Engineer: The target is a cysteine-rich CPCC domain-containing protein from Pseudomonadota: MTTKKESHLPCPCCESPTIGVRGDYEICPVCGWEDDPVQSDDPTFAGGANQSSLNEARKHWQTTKTKVH

The starting binder is an antibody Fv: VH: QVQLQESGPGLVKPSETLSLTCTVSGFSISSYRWHWVRQAPGKGLEWLGVIGSDGNADYNTPFTSRLTISVDTSKNQFSLKLSSVTAADTAVYYCARLRHPYGLHWGQGTLVTVSS VL: EIVLTQSPDFQSVTPKEKVTITCRASQSVRDYLHWYQQKPDQSPKLLIKHATTLQSGIPSRFSGSGSGTDFTLTINSLEAEDAATYYCQQDFTRTLTFGQGTKLEIK

Computed backbone of the complex, before any changes:
């Protein structure tokens, strides 16, 4: 399979191409979002690997461009 | 492949601090959060806490006053310190990482005995 | 914190019998529930991942079912080597929890 351009997937929070494997708890070095499959599946869920929900983290990032939690 | 190796003293005196280190190879420690789990002899598995490379940790509630987890990114290591230990803290201690959909990926574990 | 309660705590079983172990979560973990087998002096070994998926290399007599709050591990025809302690574990929330364990012994 030709995966050269797919070696990094977009971070669910900031969309930077920083994630090697989808949903495997990898931490994005740009925004700090941990790619928790529960929180990706339910963007309203807070209290997963990240204290913020994905919706809250996306809003924070868009507003401030500072690391999310 | 990814290796997690626990190290530290196997014997700790009561009231002293239990200190362990996990050395990670195969990945940068800053790419994931890292867990500690223990199991007392004849007892069940107990999650202790987790830390990310930013130094933020979450602890299981019974341990919040005694447990510190820390990370040293330059050495690719993370560590635990458990203060004021008693015989109840005798256990095999494991370091681990979550892997979806497999749950935890474990180190070999190291036995720590708390005894005079 | 999500509490996982296993039943039974202990069961003495005869080879070739069907064995059922349950795990009940205090709130939904959807299918983020895993089953481990642990033999004496060994680390836990993954049997069933994500509630129902058999881990590679595990015999087909093992199966998992359930979602949400109620989960079952089944050993369809018990073999002597299956004497072990079995644990459920959830990773739905960042605070991971384990069931208290179920010990199976051969009669």
């Amino acid at each position: 399979m030709t995966t050269k351009k797919e070696s990094h997937l977009p971070c669910p929070c900031c969309e930077s191409p920083t994630i090697g494997v989808r949903g495997d708890y990898e931490i994005c070095p740009v925004c700090g979002w941990e790619d928790d499959p529960v929180q990706s599946d339910d963007p309203t869920f807070a209290g997963g690997a990240n204290q913020s929900s994905l919706n809250e983290a996306r809003k924070h990032w868009q507003t401030t461009k500072t690391k999310v939690h | 492949q990814v290796q997690l190796q626990e190290s530290g003293p196997g014997l700790v005196k009561p009231s002293e601090t239990l200190s362990l280190t996990c050395t990670v190879s195969g990945f940068s420690i800053s790419s994931y959060r890292w867990h500690w789990v223990r199991q007392a002899p004849g007892k069940g598995l107990e999650w202790l806490g987790v830390i990310g490379s930013d130094g933020n940790a979450d602890y299981n509630t019974p341990f919040t006053s005694r447990l510190t987890i820390s990370v040293d990114t330059s050495k690719n290591q993370f560590s635990l310190k458990l203060s004021s230990v008693t015989a109840a803290d005798t256990a095999v201690y494991y370091c681990a990482r979550l892997r979806h959909p497999y749950g935890l990926h474990w180190g070999q574990g190291t036995l720590v005995t708390v005894s005079s | 914190e999500i509490v996982l309660t296993q039943s039974p705590d202990f069961q003495s079983v005869t080879p070739k019998e069907k064995v059922t172990i349950t795990c009940r979560a205090s709130q939904s973990v959807r299918d983020y529930l895993h089953w481990y087998q642990q033999k004496p002096d060994q680390s836990p070994k993954l049997l069933i991942k994500h509630a129902t998926t058999l881990q590679s290399g595990i015999p087909s007599r093992f199966s998992g079912s359930g979602s949400g709050t109620d989960f079952t591990l089944t050993i369809n025809s018990l073999e002597a080597e299956d004497a072990a302690t079995y644990y459920c574990q959830q990773d739905f929330t960042r605070t991971l929890t384990f069931g208290q364990g179920t010990k199976l012994e051969i009669k």

Where do they meet?

Analyst: With each chain numbered sequentially, the heavy chain faces target Asp24 to Ile27 and Glu34, and the light chain faces the target's stretch from Pro37 to Gln51. All structures and effects described here are a model's predictions, plausible but not verified by measurement.

Engineer: What does arginine in place of heavy-chain Ser31, in CDR-H1, do?

Analyst: Predicted affinity is about the same, so the starting design remains the parent. Both residues share a backbone hydrogen bond with target Ile27. Arginine adds a salt bridge to target Glu26 and contacts with Thr18 and Pro29, without evident benefit.

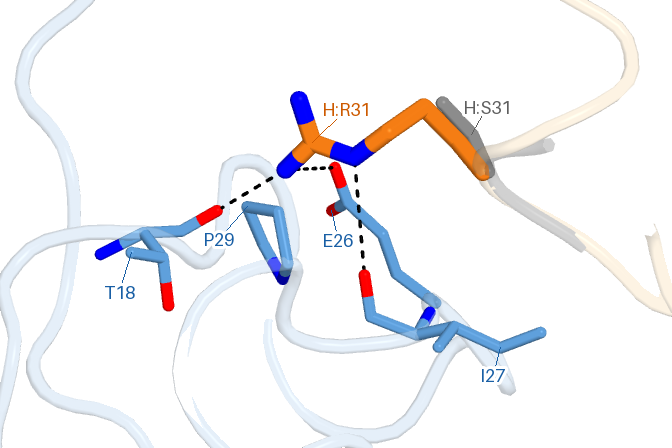
Arginine (orange) in place of heavy-chain Ser31 (gray), with target Thr18, Glu26, Ile27 and Pro29 (blue). Throughout, dashed lines are the polar contacts of just the one model drawn; only those that persist from model to model count as bonds in the text.

Engineer: And phenylalanine in place of light-chain Arg94, in CDR-L3?

Analyst: This variant is predicted to bind far more weakly. Arginine lies against target Gly48 and Gln51. The variant cannot be placed reliably, so the cause is uncertain.

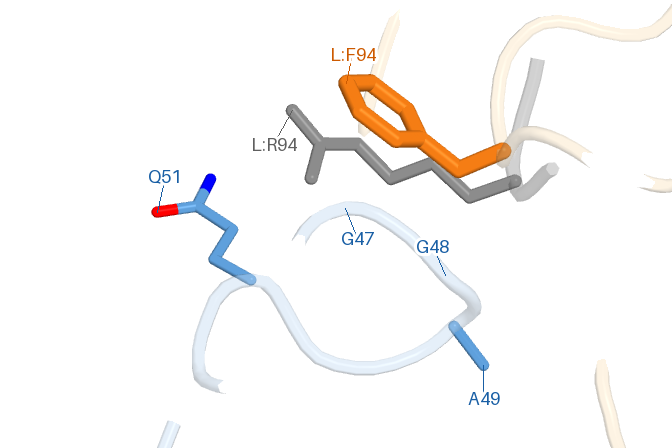
Phenylalanine in place of light-chain Arg94, overlaid on the parent's pose, near target Gly48 and Gln51.

Engineer: Threonine in place of heavy-chain Asn56, in CDR-H2?

Analyst: The mutation is predicted to be harmless, but is not kept. Asparagine only grazes target His69 and threonine makes no lasting contact, so there seems little to lose.

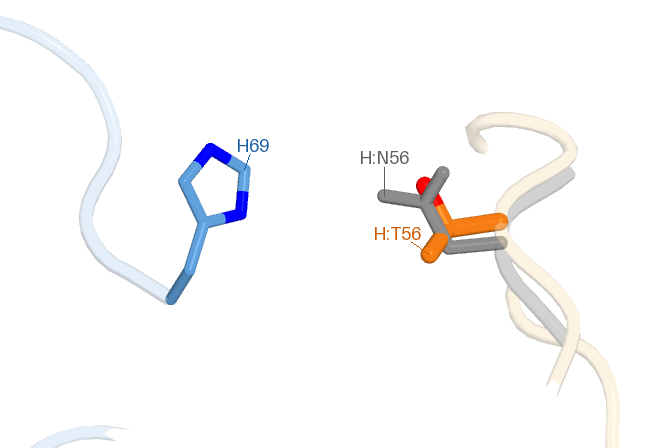
Threonine in place of heavy-chain Asn56, with target His69.

Engineer: What about glutamine in place of heavy-chain Tyr32, in CDR-H1?

Analyst: The modelled interaction gets weaker. Tyrosine rests against target Tyr25 and Glu26. Losing its ring may be the cause, though the variant's pose is uncertain.

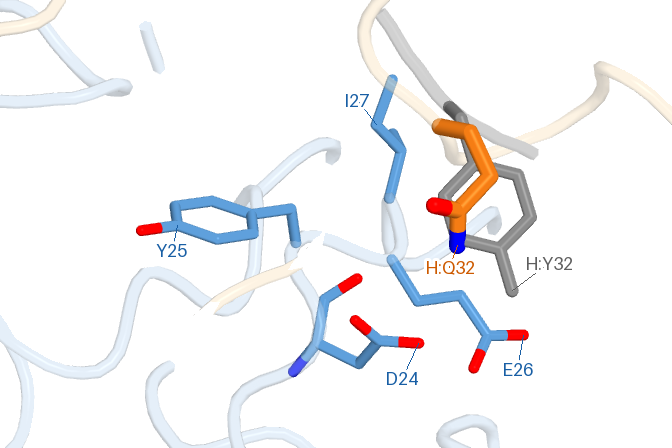
Glutamine in place of heavy-chain Tyr32, overlaid on the parent's pose, near target Tyr25 and Glu26.

Engineer: Arginine in place of heavy-chain Leu98, in CDR-H3?

Analyst: This variant is predicted to bind more tightly and becomes the parent. Both side chains lie against target Tyr25, so the contacts leave the gain unexplained. A positive charge might suit that aromatic ring and the acidic surroundings.

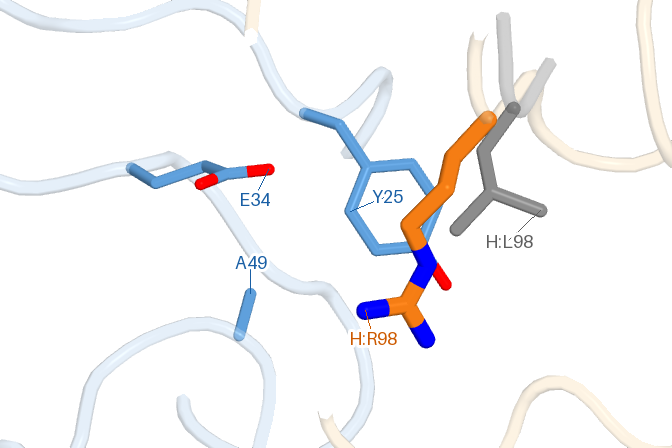
Arginine in place of heavy-chain Leu98, with target Tyr25, Glu34 and Ala49.

Engineer: How does glutamate in place of heavy-chain Arg33, in CDR-H1, fare?

Analyst: It is strongly disfavored by the calculation. Arginine forms a salt bridge with target Glu34. No dependable pose emerges for the variant, but it probably trades attraction for repulsion between like charges.

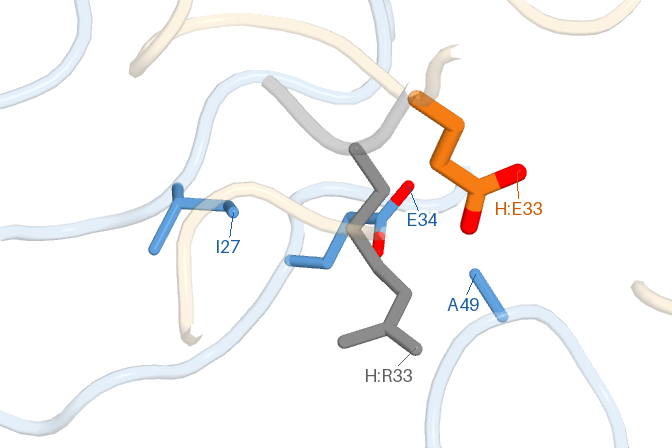
Glutamate in place of heavy-chain Arg33, overlaid on the parent's pose, near target Glu34.

Engineer: And glutamate in place of light-chain Arg94?

Analyst: Predicted affinity is lower. In this parent, the arginine residue hydrogen-bonds to the target backbone at Gly47, Gly48 and Ala49. Glutamate keeps only the Gly47 bond, suggesting a looser hold on that loop. Light-chain Arg30 also loses its salt bridge to target Asp41.

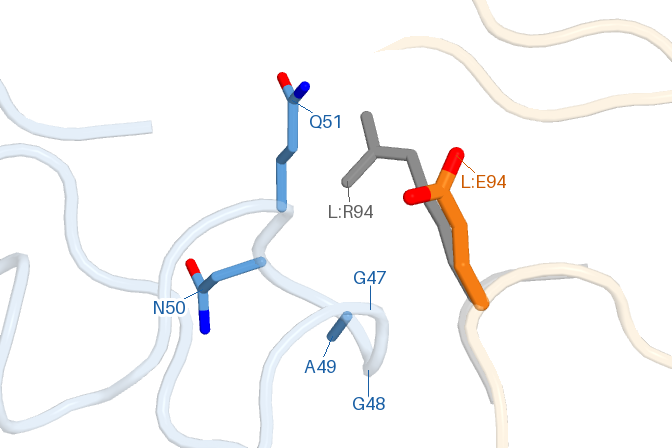
Glutamate in place of light-chain Arg94, with target Gly47 to Gln51.

Engineer: Asparagine in place of heavy-chain Tyr32?

Analyst: That is predicted to be harmful. Packing against target Tyr25 and Glu26 gives way to a hydrogen bond with the Tyr25 backbone. Taken with glutamine, this suggests an amide cannot replace the ring's broad surface.

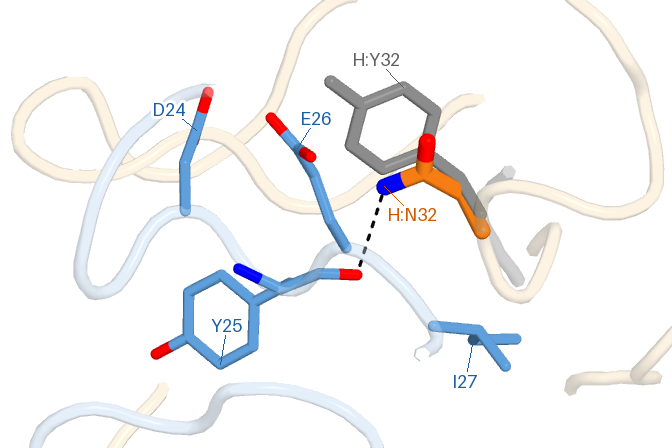
Asparagine in place of heavy-chain Tyr32, with target Asp24 to Ile27.

Engineer: Serine in place of heavy-chain Arg99, in CDR-H3?

Analyst: The modelled interaction holds steady, and the parent stays. Either residue merely brushes target Asp24 and Tyr25. The bridge from light-chain Arg30 to target Asp41 disappears here too, apparently at little cost.

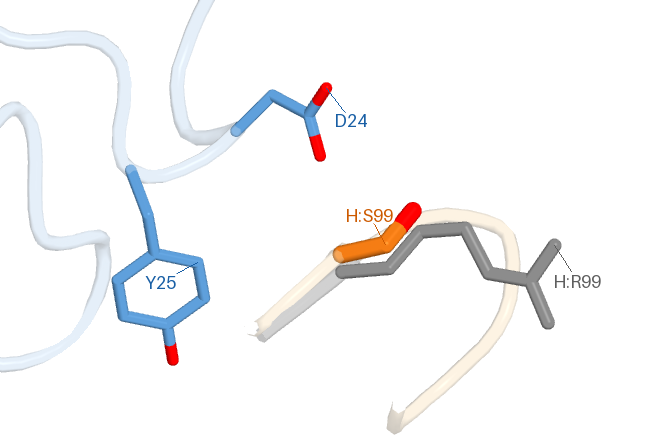
Serine in place of heavy-chain Arg99, with target Asp24 and Tyr25.

Engineer: What happens with phenylalanine in place of heavy-chain Arg98?

Analyst: Predicted affinity hardly moves, and arginine is retained. The pose shifts: phenylalanine leaves target Tyr25, and heavy-chain His100 loses its contacts. In possible compensation, heavy-chain Tyr32 and Arg97 gain hydrogen bonds to target Asp24, while heavy-chain Arg99 meets target Tyr25.

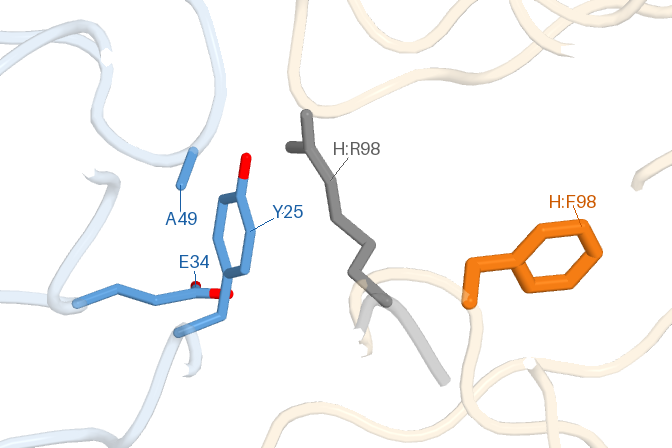
Phenylalanine in place of heavy-chain Arg98, with target Tyr25, Glu34 and Ala49.

Engineer: Leucine in place of light-chain Phe92, in CDR-L3?

Analyst: The calculation favors it, and it is carried forward. Both residues touch target Val38 and Phe45, and light-chain Arg30 loses its bridge to target Asp41. The smaller leucine may fit this hydrophobic patch better, though the contacts do not show why.

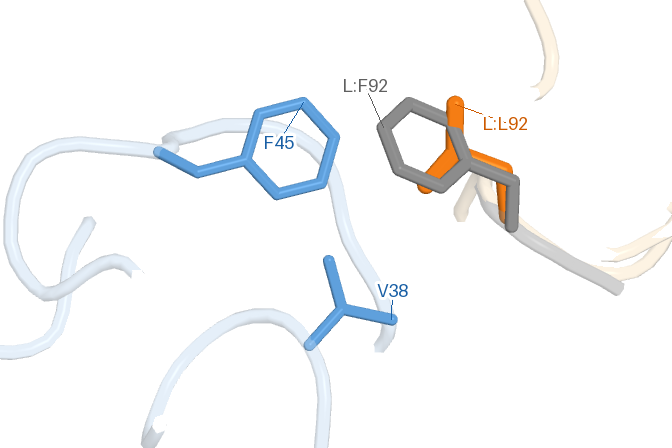
Leucine in place of light-chain Phe92, with target Val38 and Phe45.

Engineer: Glycine in place of light-chain Arg30, in CDR-L1?

Analyst: This variant is predicted to bind more weakly. In the current parent, arginine forms a salt bridge with target Asp42. Glycine holds no contact, so the missing charge pair is a likely cause.

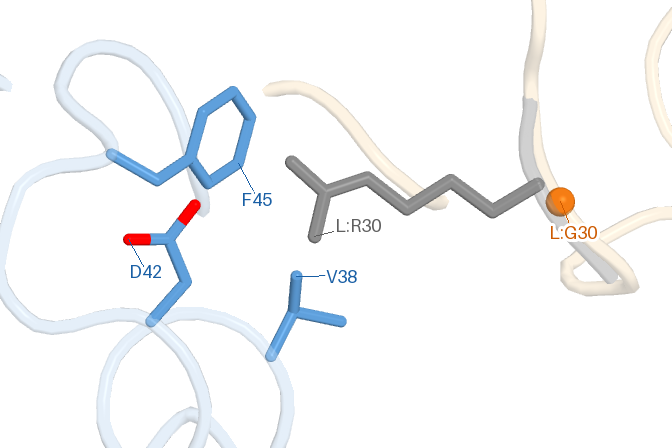
Glycine in place of light-chain Arg30, with target Val38, Asp42 and Phe45.

Engineer: In the same loop, leucine in place of light-chain Tyr32?

Analyst: It is predicted to be harmless, and the parent is unchanged. Leucine keeps tyrosine's contact with target Val38 and also reaches Phe45. Neighbouring contacts rearrange without a clear net gain.

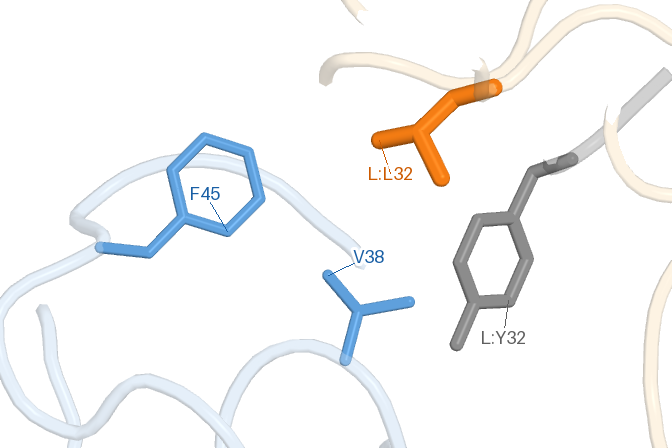
Leucine in place of light-chain Tyr32, with target Val38 and Phe45.

Engineer: Arginine in place of heavy-chain Gly52, in CDR-H2?

Analyst: The modelled interaction gets stronger, making this variant the parent. Glycine has no stable contact, whereas arginine lies against target Ile27 and His69 and hydrogen-bonds to His69 and the backbones of Gly32 and Val68. That reach probably explains the gain, although other contacts also shift, with heavy-chain Arg33 now bonding to the backbone of target Ala49.

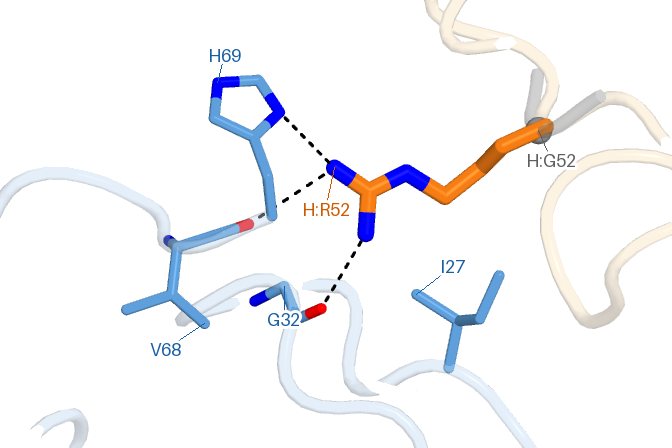
Arginine in place of heavy-chain Gly52, with target Ile27, Gly32, Val68 and His69.

Engineer: Tyrosine in place of heavy-chain Arg98?

Analyst: Predicted affinity is lower. Tyrosine still meets target Tyr25, so the cost may be indirect. Despite some new contacts elsewhere, heavy-chain Arg33 loses its bond to target Ala49, and light-chain Leu92 leaves target Val38.

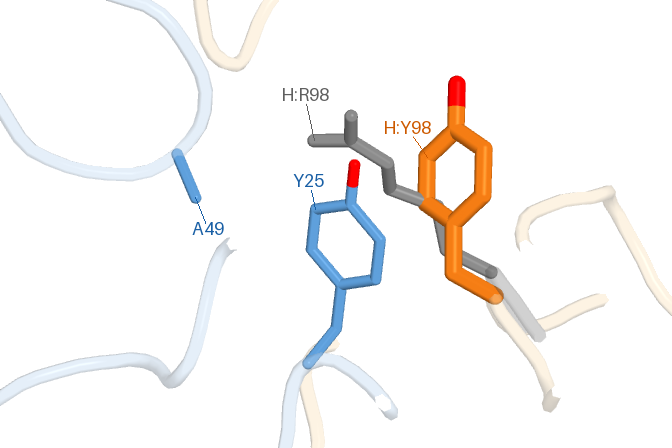
Tyrosine in place of heavy-chain Arg98, with target Tyr25 and Ala49.

Engineer: How about lysine in place of heavy-chain Arg52?

Analyst: It is predicted to bind about as tightly, so arginine stays. Lysine, also long and positive, keeps the contacts with target Ile27, Gly32 and Val68. Those with target His69 are lost and appear dispensable.

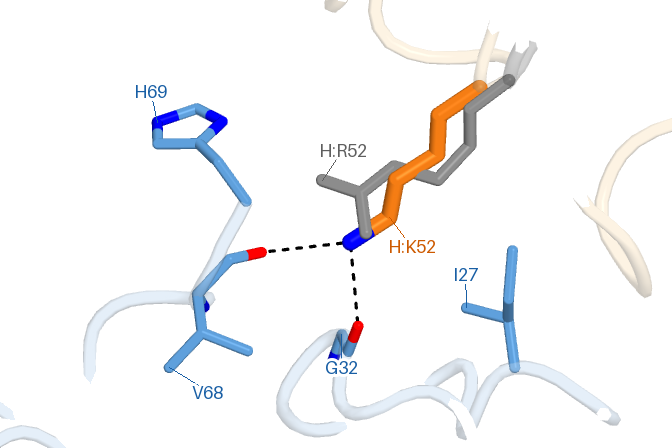
Lysine in place of heavy-chain Arg52, with target Ile27, Gly32, Val68 and His69.

Engineer: Isoleucine in place of heavy-chain Ser31?

Analyst: The calculation is indifferent, and serine remains. Isoleucine adds packing against target Glu26 and preserves the backbone bond to Ile27. That bond needs no particular side chain, which may explain this position's tolerance.

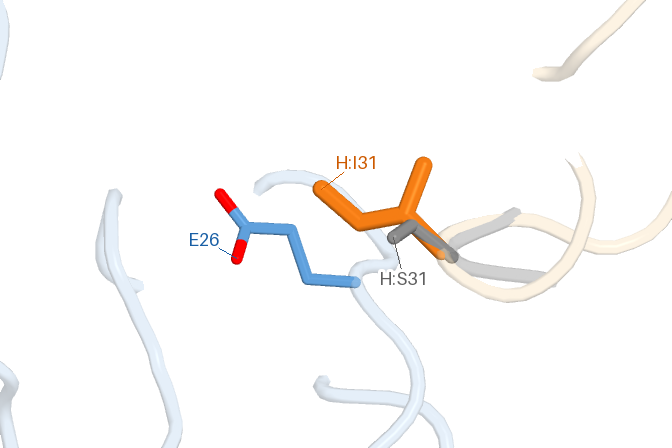
Isoleucine in place of heavy-chain Ser31, with target Glu26.

Engineer: Threonine in place of heavy-chain Arg52?

Analyst: The modelled interaction gets much weaker. Threonine only skims target Ile27 and seems too short to hydrogen-bond with Gly32, Val68 or His69. Extra packing by heavy-chain Arg33 does not make up the difference.

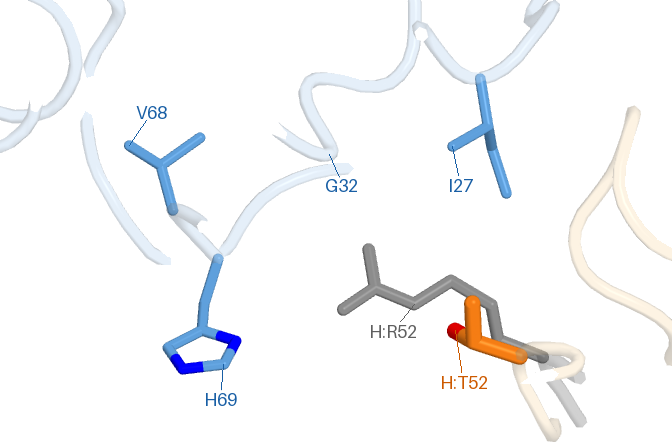
Threonine in place of heavy-chain Arg52, with target Ile27, Gly32, Val68 and His69.

Engineer: Which design comes out best overall?

Analyst: The one with arginine in place of both heavy-chain Gly52 and Leu98, and leucine in place of light-chain Phe92. Its interface is modelled with confidence, and its predicted affinity is far higher than the starting design's. Its sequence is: VH: QVQLQESGPGLVKPSETLSLTCTVSGFSISSYRWHWVRQAPGKGLEWLGVIRSDGNADYNTPFTSRLTISVDTSKNQFSLKLSSVTAADTAVYYCARRRHPYGLHWGQGTLVTVSS VL: EIVLTQSPDFQSVTPKEKVTITCRASQSVRDYLHWYQQKPDQSPKLLIKHATTLQSGIPSRFSGSGSGTDFTLTINSLEAEDAATYYCQQDLTRTLTFGQGTKLEIK

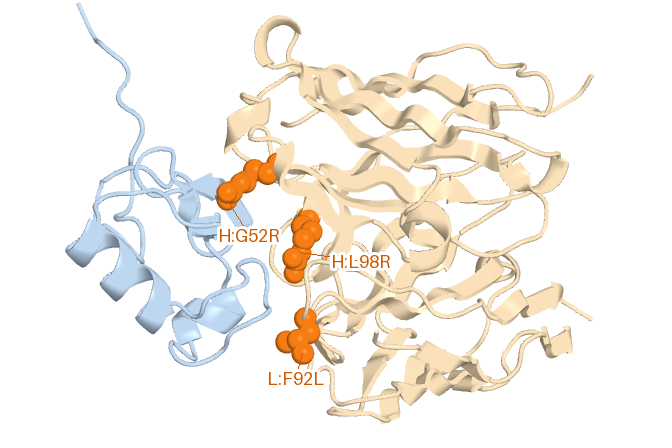
The final complex, with the target pale blue, the binder pale orange and side chains differing from the start as orange spheres.

Engineer: So what does this target want from a binder?

Analyst: The predictions favor positive side chains facing its acids: heavy-chain Arg33 at target Glu34 and light-chain Arg30 at target Asp42. Heavy-chain Arg97 similarly pairs with target Asp24, though no variant tests it. They also favor long hydrogen-bond donors that reach the target's backbone, namely arginine or lysine at heavy-chain position 52 and arginine at light-chain position 94.

For packing, they favor heavy-chain Tyr32 and Arg98 around target Tyr25, with phenylalanine matching that arginine in a shifted pose, and light-chain Leu92 on target Val38 and Phe45.

They argue against reversing the charge of heavy-chain Arg33 or light-chain Arg94, and against short residues at heavy-chain position 52 or light-chain position 30. Amides at heavy-chain position 32, tyrosine at heavy-chain position 98 and phenylalanine at light-chain position 94 are also predicted to weaken binding.